Side-chain replacements in an antibody Fv modelled against a ribosomal subunit interface protein

A protein surface that mixes charged and nonpolar side chains sets a binder two tasks at once: to cover the nonpolar groups, and to compensate any charges that it shields from water in doing so. The site studied here, a set of strands and adjoining loops on a bacterial ribosomal subunit interface protein, posed this problem, with lysine, arginine and acidic residues interspersed among isoleucines and aromatic rings.

The target sequence was: MKIVYYLKNLKNLPQGVVDFIKRKSKKLEKIEEKEGEGILEIELRKDKETKEKSGIYKVKVIFDTPKRTANIIWGFGKNFYQAINDAFKKLYRSLRR

The starting binder, an antibody Fv, was: VH: EVQLVESGGGLVQPGKSLKLSCEASGFSFSLHFMHWVRQAPGRGLESVAYISRLGANPKYADAVKGRFTVSRDNAKNLLFLQMNILKSEDTAMYYCARFKTEDGYWGQGTMVTVSS VL: DIQMTQSPSSLPASLGDRVTINCQASQDISDFVNWYQQKPGKAPKLLIYYASHLEDGVPSRFSGSGSGRDSSFTISSLESEDIGSYYCQQTIELFYTFGPGTKLEIK

Here is the predicted structure of the unmutated complex.
């Protein structure tokens, strides 16, 4: 599985965040066994805080294989770990059909 | 800069075929999902088709299933729409698009007119 | 496919008015909805993504909300530059479908 990272409004990608993403993505390997090597796109973004906005940490997840079209999933949270967890929970729900 | 340039539109009689092309530049074309969207004169936006990065499992609007085929050539940065068995209701401006959640790039459109 | 509906289809309004446009999906789309503005002769422009998040550079008078099948788009105080057509778009499925549009006009 190829994992592609994009950073928005961030200087670098902390290794702890990378390790967490890799752990959360492990279940995708079962899909790859059936569908071929996939592409997992991860975008990490910190938006400017606004009066109306909850959760300024954002993670976009896109996963596609040679046999499956991607779903676009956003996760949100007070930190990247919450946002990543939110995104992967939604991703796995969408991949179940 | 991102550019999408559609071509191949024109006037055509019902029942005939037309092939639209879209040339992409200014981004890594093979890393992006590509879309065709149409807009009939005075009407709203209608998604026609999309194709994934790896070309698998294209999706179509019900109105065009079985008549239209989307394809891509990642080596040449080209997106295509083969339109067969054209009907008057297919008359529209056809846009090539690259959609992302936080942005969307559209070409200028190419006009397709289906008239007897 | 997910069908999107939109109300009203045409909206005459006065400068300074609070304007609200509603959108409904044929199934639960959670908060996976975007809003576009289209000026005559131009390509659509993304204003709001993921129901409530403003695109960079979009004025704060624009806002949105949505969950389940229902979403809405609001301009808190209409300005002359806001005239055009507005479209909702579901983004839960990659076959991005649009609402039929709302034409916003100054009366």
């Amino acid at each position: 599985m190829k994992i592609v990272y994009y950073l928005k409004n961030l200087k670098n990608l902390p290794q702890g965040v990378v390790d967490f993403i890799k752990r959360k993505s492990k279940k995708l390997e079962k899909i790859e066994e059936k569908e071929g090597e996939g592409i997992l796109e991860i975008e990490l973004r910190k938006d400017k805080e606004t009066k109306e906005k909850s959760g300024i940490y954002k993670v976009k997840v896109i996963f596609d294989t040679p046999k499956r079209t991607a779903n676009i999933i956003w996760g949100f949270g007070k930190n990247f770990y919450q946002a990543i967890n939110d995104a992967f929970k939604k991703l796995y729900r969408s991949l179940r059909r | 800069e991102v550019q999408l340039v559609e071509s191949g539109g024109g006037l055509v009689q019902p029942g005939k075929s037309l092939k639209l092309s879209c040339e992409a530049s200014g981004f890594s074309f093979s890393l992006h999902f590509m879309h065709w969207v149409r807009q009939a004169p005075g009407r709203g936006l209608e998604s026609v088709a999309y194709i994934s990065r790896l070309g698998a499992n294209p999706k179509y609007a019900d109105a065009v299933k079985g008549r239209f085929t989307v394809s891509r050539d990642n080596a040449k940065n080209l997106l295509f729409l083969q339109m067969n068995i054209l009907k008057s209701e297919d008359t529209a401006m056809y846009y090539c698009a690259r959609f992302k959640t936080e942005d969307g790039y559209w070409g200028q459109g190419t006009m397709v007119t289906v008239s007897s | 496919d997910i069908q999107m509906t939109q109300s009203p289809s045409s909206l005459p309004a006065s400068l300074g008015d609070r304007v609200t446009i509603n959108c409904q999906a044929s199934q639960d789309i959670s908060d996976f909805v975007n809003w576009y503005q289209q000026k005559p002769g131009k390509a659509p422009k993304l204003l709001i993504y993921y129901a409530s998040h403003l695109e960079d550079g979009v004025p704060s008078r624009f806002s949105g909300s949505g969950s389940g099948r229902d979403s809405s788009f609001t301009i808190s105080s209409l300005e002359s530059e806001d005239i055009g057509s507005y479209y909702c778009q579901q983004t839960i499925e990659l076959f991005y479908t649009f609402g039929p549009g709302t034409k916003l006009e100054i009366k």

All structures and all changes in binding were computed, and none was measured. Binder residues carry the prefix H: for the heavy chain or L: for the light chain, and target residues have no prefix. Numbering runs sequentially along each chain and follows no antibody scheme. Each design was compared with its parent, the best design up to that point.

1. Carrying H:T101->I and L:H53->Y, the Fv was predicted to be a stronger binder than the starting design. In CDR-H3, H:T101 had rested against W74, and isoleucine kept that contact while offering the indole a wholly nonpolar neighbour. In CDR-L2, L:H53 had no lasting partner, whereas the longer tyrosine formed a hydrogen bond to N9. Either change could have helped, and their contributions were not separated. This design became the parent.

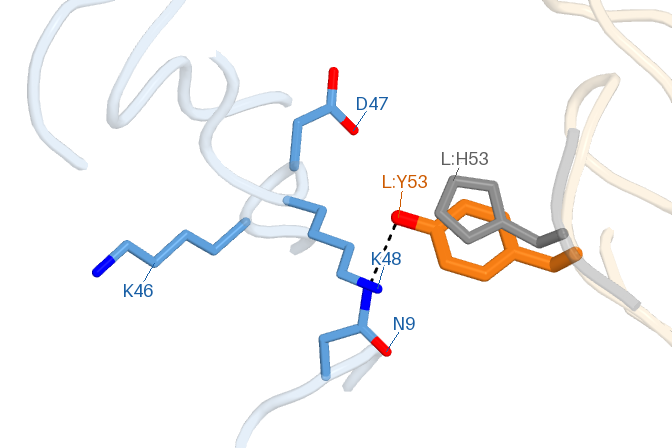
L:H53->Y near N9 and D47, with the old binder laid onto the new pose, the old side chain in gray, the new one in orange and target residues in blue. Only one of the repeated predictions is pictured each time, with dashes for its possible hydrogen bonds; the text goes by what most predictions agree on, which may be fewer bonds.

2. Once H:L54->V was in the sequence, predicted affinity was much lower. The leucine, in CDR-H2, had lain against I39, T65 and P66, and with valine the complex could not be modelled reliably. Valine is shorter and branches next to the backbone, so it plausibly failed to reach across this patch. The parent was kept.

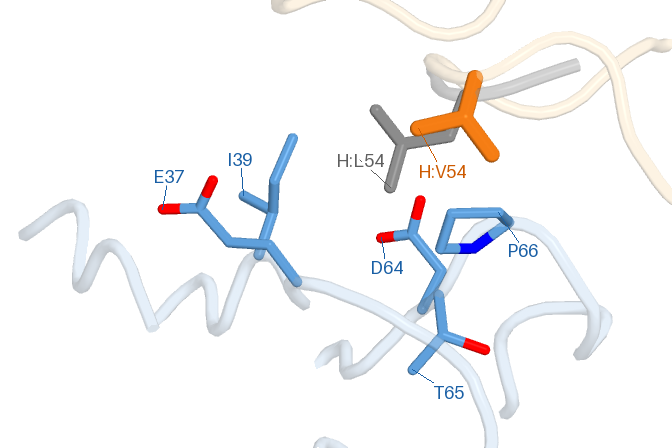
H:L54->V beside I39, D64, T65 and P66.

3. In this binder, L:F32->Y and L:L94->Y together reduced predicted binding. L:F32, in CDR-L1, had touched W74 and F76; the tyrosine kept W74 and hydrogen-bonded to E43 and R45. In CDR-L3, L:L94 had met N71 and I72, while its replacement met I62 and I72 and bonded to E41. Elsewhere, L:Y49 lost its hydrogen bond to K8, although L:D31 was relieved of an unfavourable approach to D47. The new bonds may not have repaid the cost of taking charged groups away from water. Neither replacement was retained.

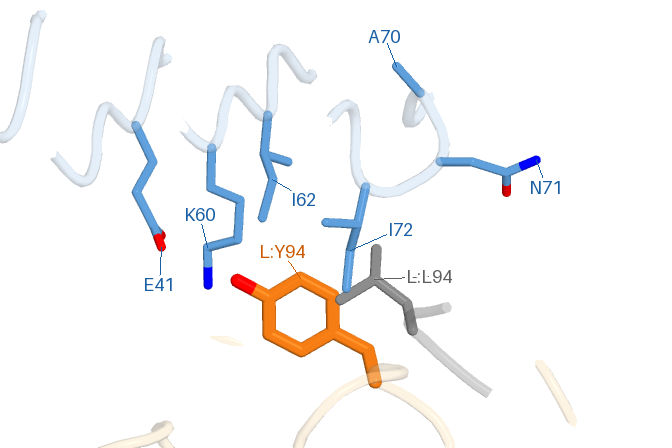
L:L94->Y among E41, I62, N71 and I72.

4. According to the prediction, H:L54->F rendered the binder more potent than the parent. Phenylalanine preserved the contacts of leucine with I39, T65 and P66 and extended them to G38 and D64. Nearby, H:F33 and H:R53 gained contact with D64, the arginine also through a backbone hydrogen bond. Taken with the valine result, this suggested that the patch favoured a broad nonpolar side chain, which could cover both proline and exposed backbone. This design became the parent.

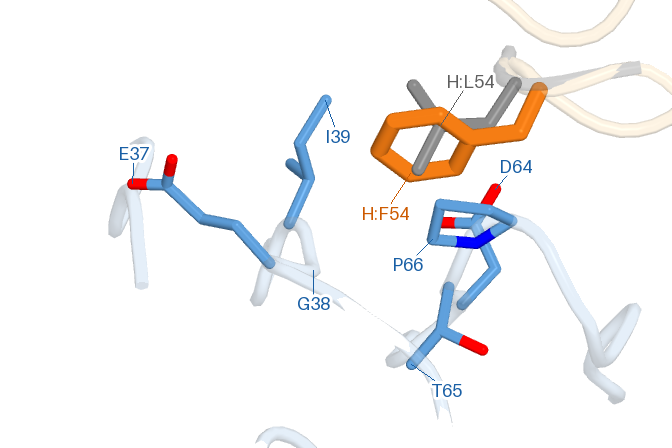
H:L54->F beside G38, I39, D64, T65 and P66.

5. With H:F33->P, L:E93->Y and L:Y96->H, the Fv was probably a far weaker binder than the parent, as the prediction indicated. H:F33, in CDR-H1, had covered I62 and D64, while the two CDR-L3 residues had only grazed I72. No dependable binding arrangement emerged for the variant. Proline was the likeliest cause, since it removed an interfacial ring and constrained the backbone, but it was not tested alone. All three replacements were discarded.

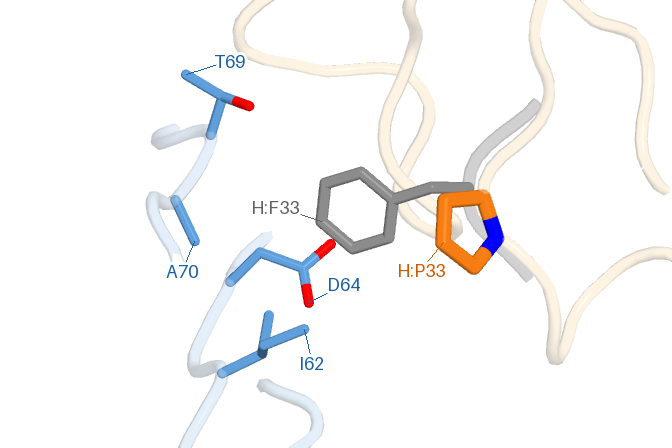
H:F33->P near I62 and D64, with the variant laid onto the pose of the earlier design.

6. After H:F33->S and L:L94->H were introduced, computed affinity was lower. Serine made no persistent contact where the ring had met I62 and D64. Histidine kept the contacts of L:L94 with N71 and I72, added I62 and T69, and bonded to the backbone of A70. CDR-H2 gained hydrogen bonds to T69, but the backbone bonds from H:R53 to D64 and from L:I92 to W74 disappeared, as did the contact of L:F32 with K58. The new polar interactions apparently did not offset these losses, and the parent stood.

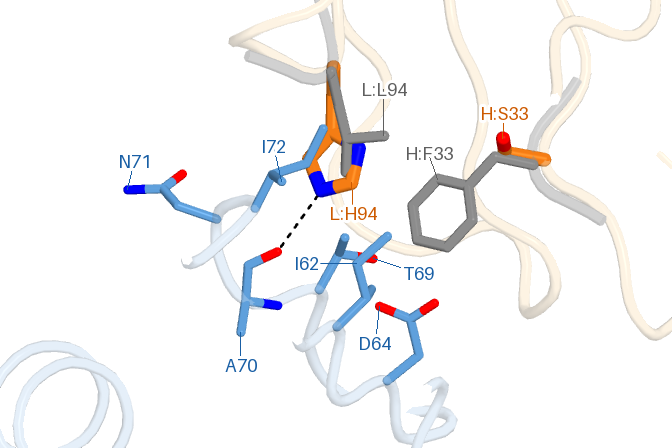
L:L94->H and H:F33->S with I62, D64, T69, A70, N71 and I72.

7. In this binder, H:K100->Y did not appreciably alter predicted binding. The CDR-H3 lysine had formed a salt bridge with E41 in the starting design, but in the parent it simply lay against Y6. Tyrosine retained Y6, reached E41 and K60, and hydrogen-bonded to E41. The cost of desolvating these charges may have cancelled the gain. The lysine was kept.

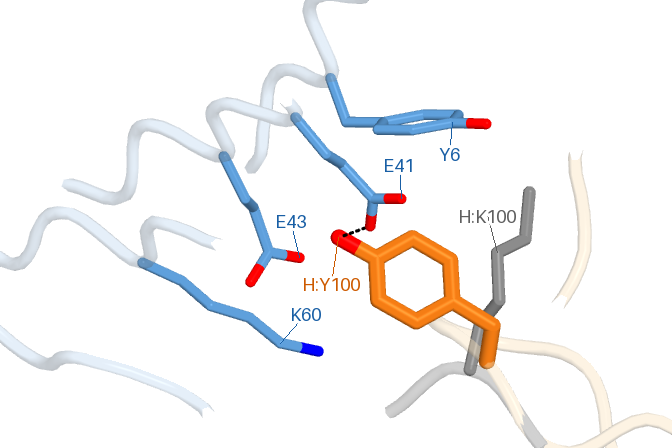
H:K100->Y with Y6, E41, E43 and K60.

8. H:L31->F, L:Y49->F and L:Y96->L were predicted to make the binder less potent than the parent. At position 31 of the heavy chain, in CDR-H1, contact shifted from K2 to I39. The framework residue L:Y49 had both touched K8 and hydrogen-bonded to it, and phenylalanine, lacking the hydroxyl, kept only the nonpolar contact. L:L96 lost the slight contact of its predecessor with I72. The missing bond to K8 offered a reasonable, though unproven, explanation. The parent was unchanged.

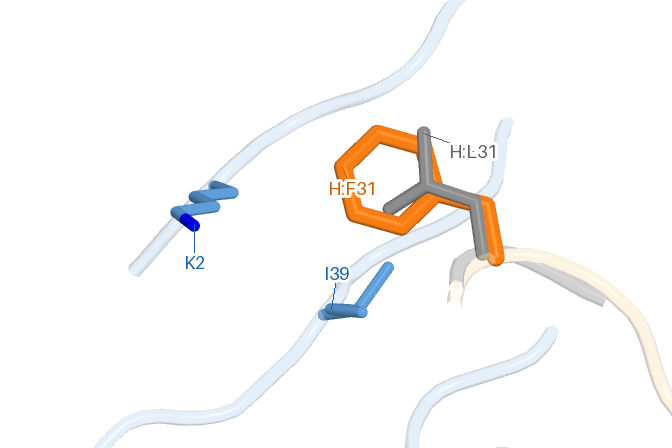
H:L31->F near K2 and I39.

9. Carrying H:K59->R and L:F32->L, the Fv was expected to bind much as the parent did. Neither basic residue at the CDR-H2 position engaged the target steadily. L:L32 kept W74 but gave up K58 and F76, while H:Y50 gained contact with T69 and the H:A56 backbone bonded to it. Either those gains compensated, or nonpolar cover of W74 was the main requirement at this light-chain position. The replacements were not carried forward.

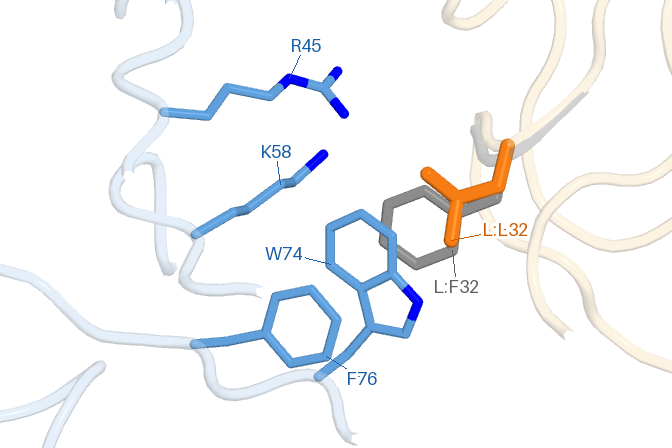
L:F32->L beside K58, W74 and F76.

10. Once H:A56->E and L:L94->D were present, modelled affinity fell sharply. H:A56, in CDR-H2, had sat against K67 and R68, and L:L94 against N71 and I72; the variant gave no trustworthy model of the complex. A glutamate near basic residues might have seemed complementary, but it may have lacked room, and aspartate put a charge where leucine had covered an isoleucine. Either could have disrupted the interface, and both were rejected.

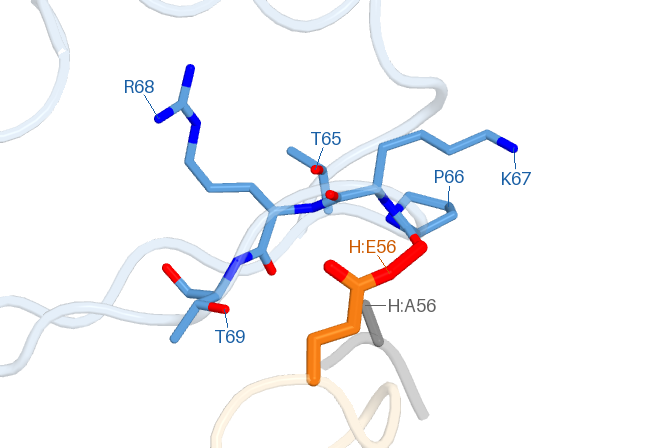
H:A56->E beside P66, K67, R68 and T69.

11. In this binder, L:F32->Y with L:Y49->F weakened predicted binding. L:Y32 kept W74, lost K58 and F76, and formed none of the hydrogen bonds seen in design 3. L:F49 lost the bond to K8 and scarcely reached that residue. Contacts also shifted elsewhere: H:F33 and H:R53 lost packing against D64, and H:S52 against T69, while H:F33 gained A70, H:N57 bonded to T69 and L:Y50 met K8. Since leucine had shed the same contacts at position 32 without evident penalty, the polar changes were the more likely cause. The parent was retained.

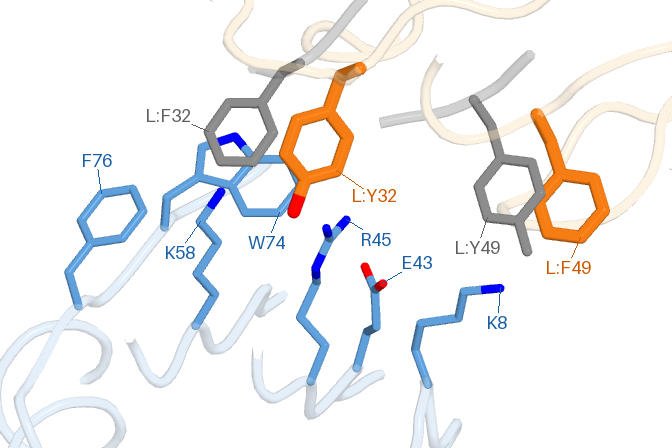
L:F32->Y and L:Y49->F with K8, K58, W74 and F76.

12. H:F99->L, H:E102->G and L:Y96->W left the binder more potent than the parent in the prediction. None of the new residues held a steady contact with the target. H:F99 had made none either, and H:E102 and L:Y96 had only brushed K8 and I72, respectively. H:I101 gained contact with K8, and L:F32 lost K58. These contacts did not readily explain the improvement. Glycine may have let CDR-H3 settle differently, and it removed a carboxylate that had lain near E43 in the starting design, but no replacement could be credited individually. This design became the parent.

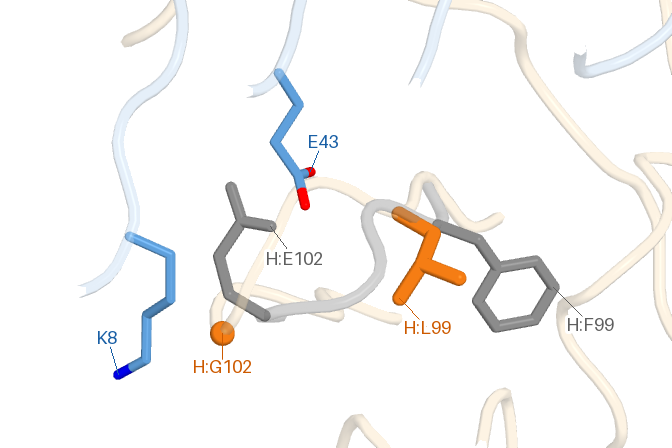
H:E102->G and H:F99->L with K8 and E43.

13. Bearing H:K100->Y and L:T91->Y, the Fv was computed to be a weaker binder than its parent. H:Y100 kept the contact of lysine with Y6 and again bonded to E41. In CDR-L3, L:Y91 remained as marginal to I72 and W74 as threonine had been. L:Y53 gained packing against N9, but H:F33 lost D64, and H:S52 lost D64 and T69. Because H:K100->Y had been neutral in an earlier parent, the added bulk of L:Y91 was the more probable cause. Neither replacement was kept.

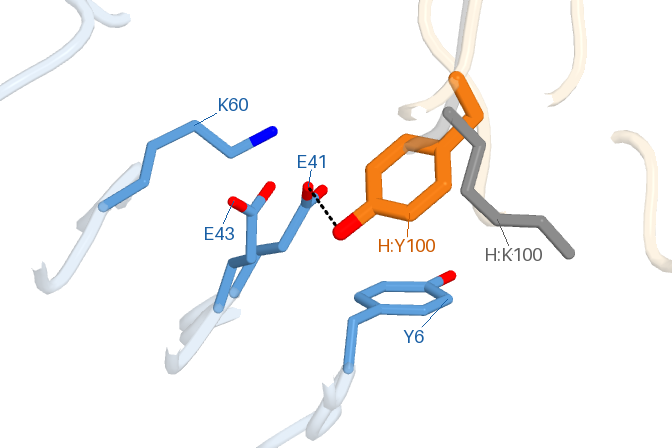
H:K100->Y near Y6, E41, E43 and K60.

14. With H:H32->Q, H:S52->Y and L:S30->K in the sequence, predicted affinity was far lower. In the first CDR of each chain, a glancing contact gave way to a closer one: H:Q32 hydrogen-bonded to Y6, which histidine had skimmed, and L:K30 met F76, whereas serine had skimmed K58. In CDR-H2, H:S52 had fitted against D64 and T69; tyrosine met T69 and A70 instead and bonded to the A70 backbone. H:A56 lost K67 and R68, and L:I92 lost its backbone bond to W74. The large ring may have pushed the loops apart, although the other replacements could also have contributed. The parent was kept.

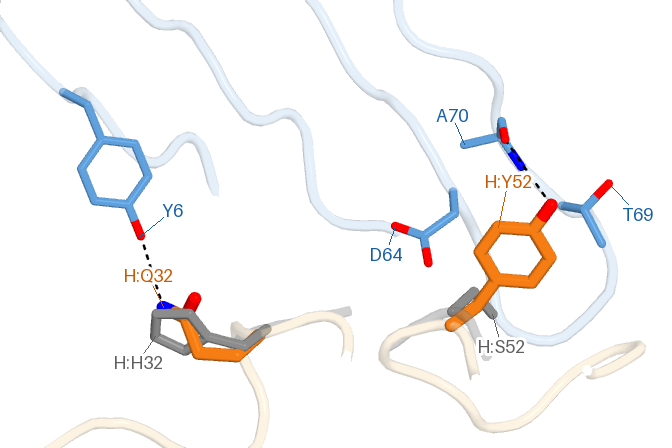
H:S52->Y and H:H32->Q with Y6, D64, T69 and A70.

15. In this binder, H:K100->Y and H:D103->N left predicted binding essentially unchanged. Tyrosine lay against Y6 as lysine had, this time without a bond to E41, and neither residue at position 103 of CDR-H3 engaged the target. L:Y53 gained packing against N9, while H:I101 lost K8. The result was consistent with a tolerant position 100, and the parent was retained.

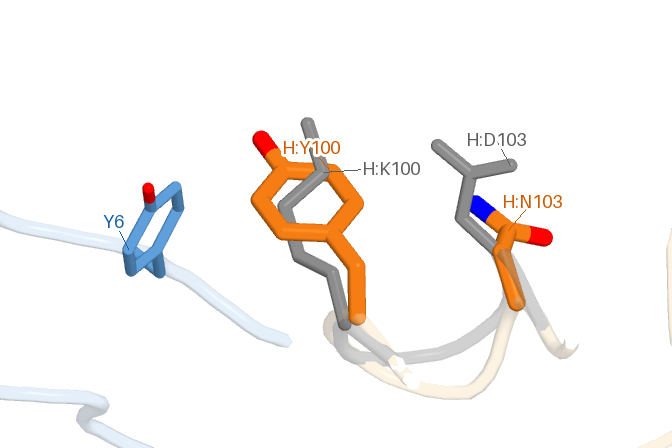
H:K100->Y and H:D103->N with Y6.

The best design overall was design 12, which combined H:L54->F, H:F99->L, H:T101->I, H:E102->G, L:H53->Y and L:Y96->W. It was predicted to bind far more strongly than the starting Fv, and its interface was modelled with confidence.

Its sequence was: VH: EVQLVESGGGLVQPGKSLKLSCEASGFSFSLHFMHWVRQAPGRGLESVAYISRFGANPKYADAVKGRFTVSRDNAKNLLFLQMNILKSEDTAMYYCARLKIGDGYWGQGTMVTVSS VL: DIQMTQSPSSLPASLGDRVTINCQASQDISDFVNWYQQKPGKAPKLLIYYASYLEDGVPSRFSGSGSGRDSSFTISSLESEDIGSYYCQQTIELFWTFGPGTKLEIK

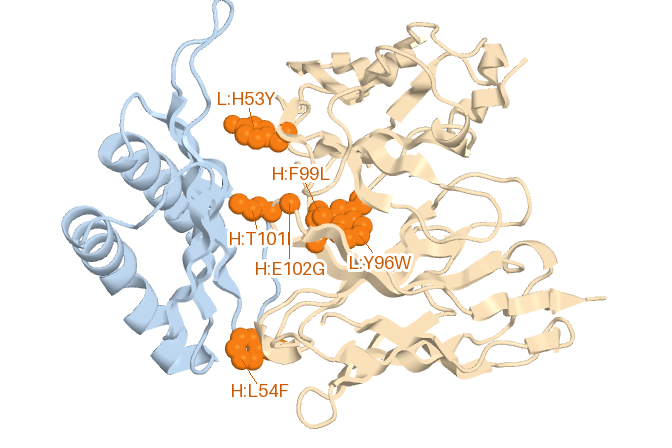
The whole final complex, with the target in pale blue, the binder in pale orange and the side chains that differ from the start as orange spheres.

Most clearly, the predictions favoured a broad nonpolar side chain at H:54, over G38, I39 and the D64 to P66 stretch, where phenylalanine surpassed leucine and valine fell far short. Beside it, H:R53 formed salt bridges with E41 and D64, although it was never varied. The other preferences came mostly from combined replacements and were less certain. They were for a ring at H:33 over I62 and D64, small residues at H:52 and H:56 against the loop bearing K67 to T69, leucine at L:94 against I72, and a nonpolar residue at L:32 against W74. Around K8 and N9, the favoured arrangement had tyrosines at L:49 and L:53 as hydrogen-bonding partners and isoleucine at H:101, followed by glycine. H:100 accepted either lysine or tyrosine against Y6.

The predictions argued against shrinking H:33 or H:54, crowding H:52 or L:91, placing acids together at H:56 and L:94, and removing the hydroxyl of L:Y49. They also gave little support to gaining a hydrogen bond at the expense of established nonpolar packing or backbone bonds.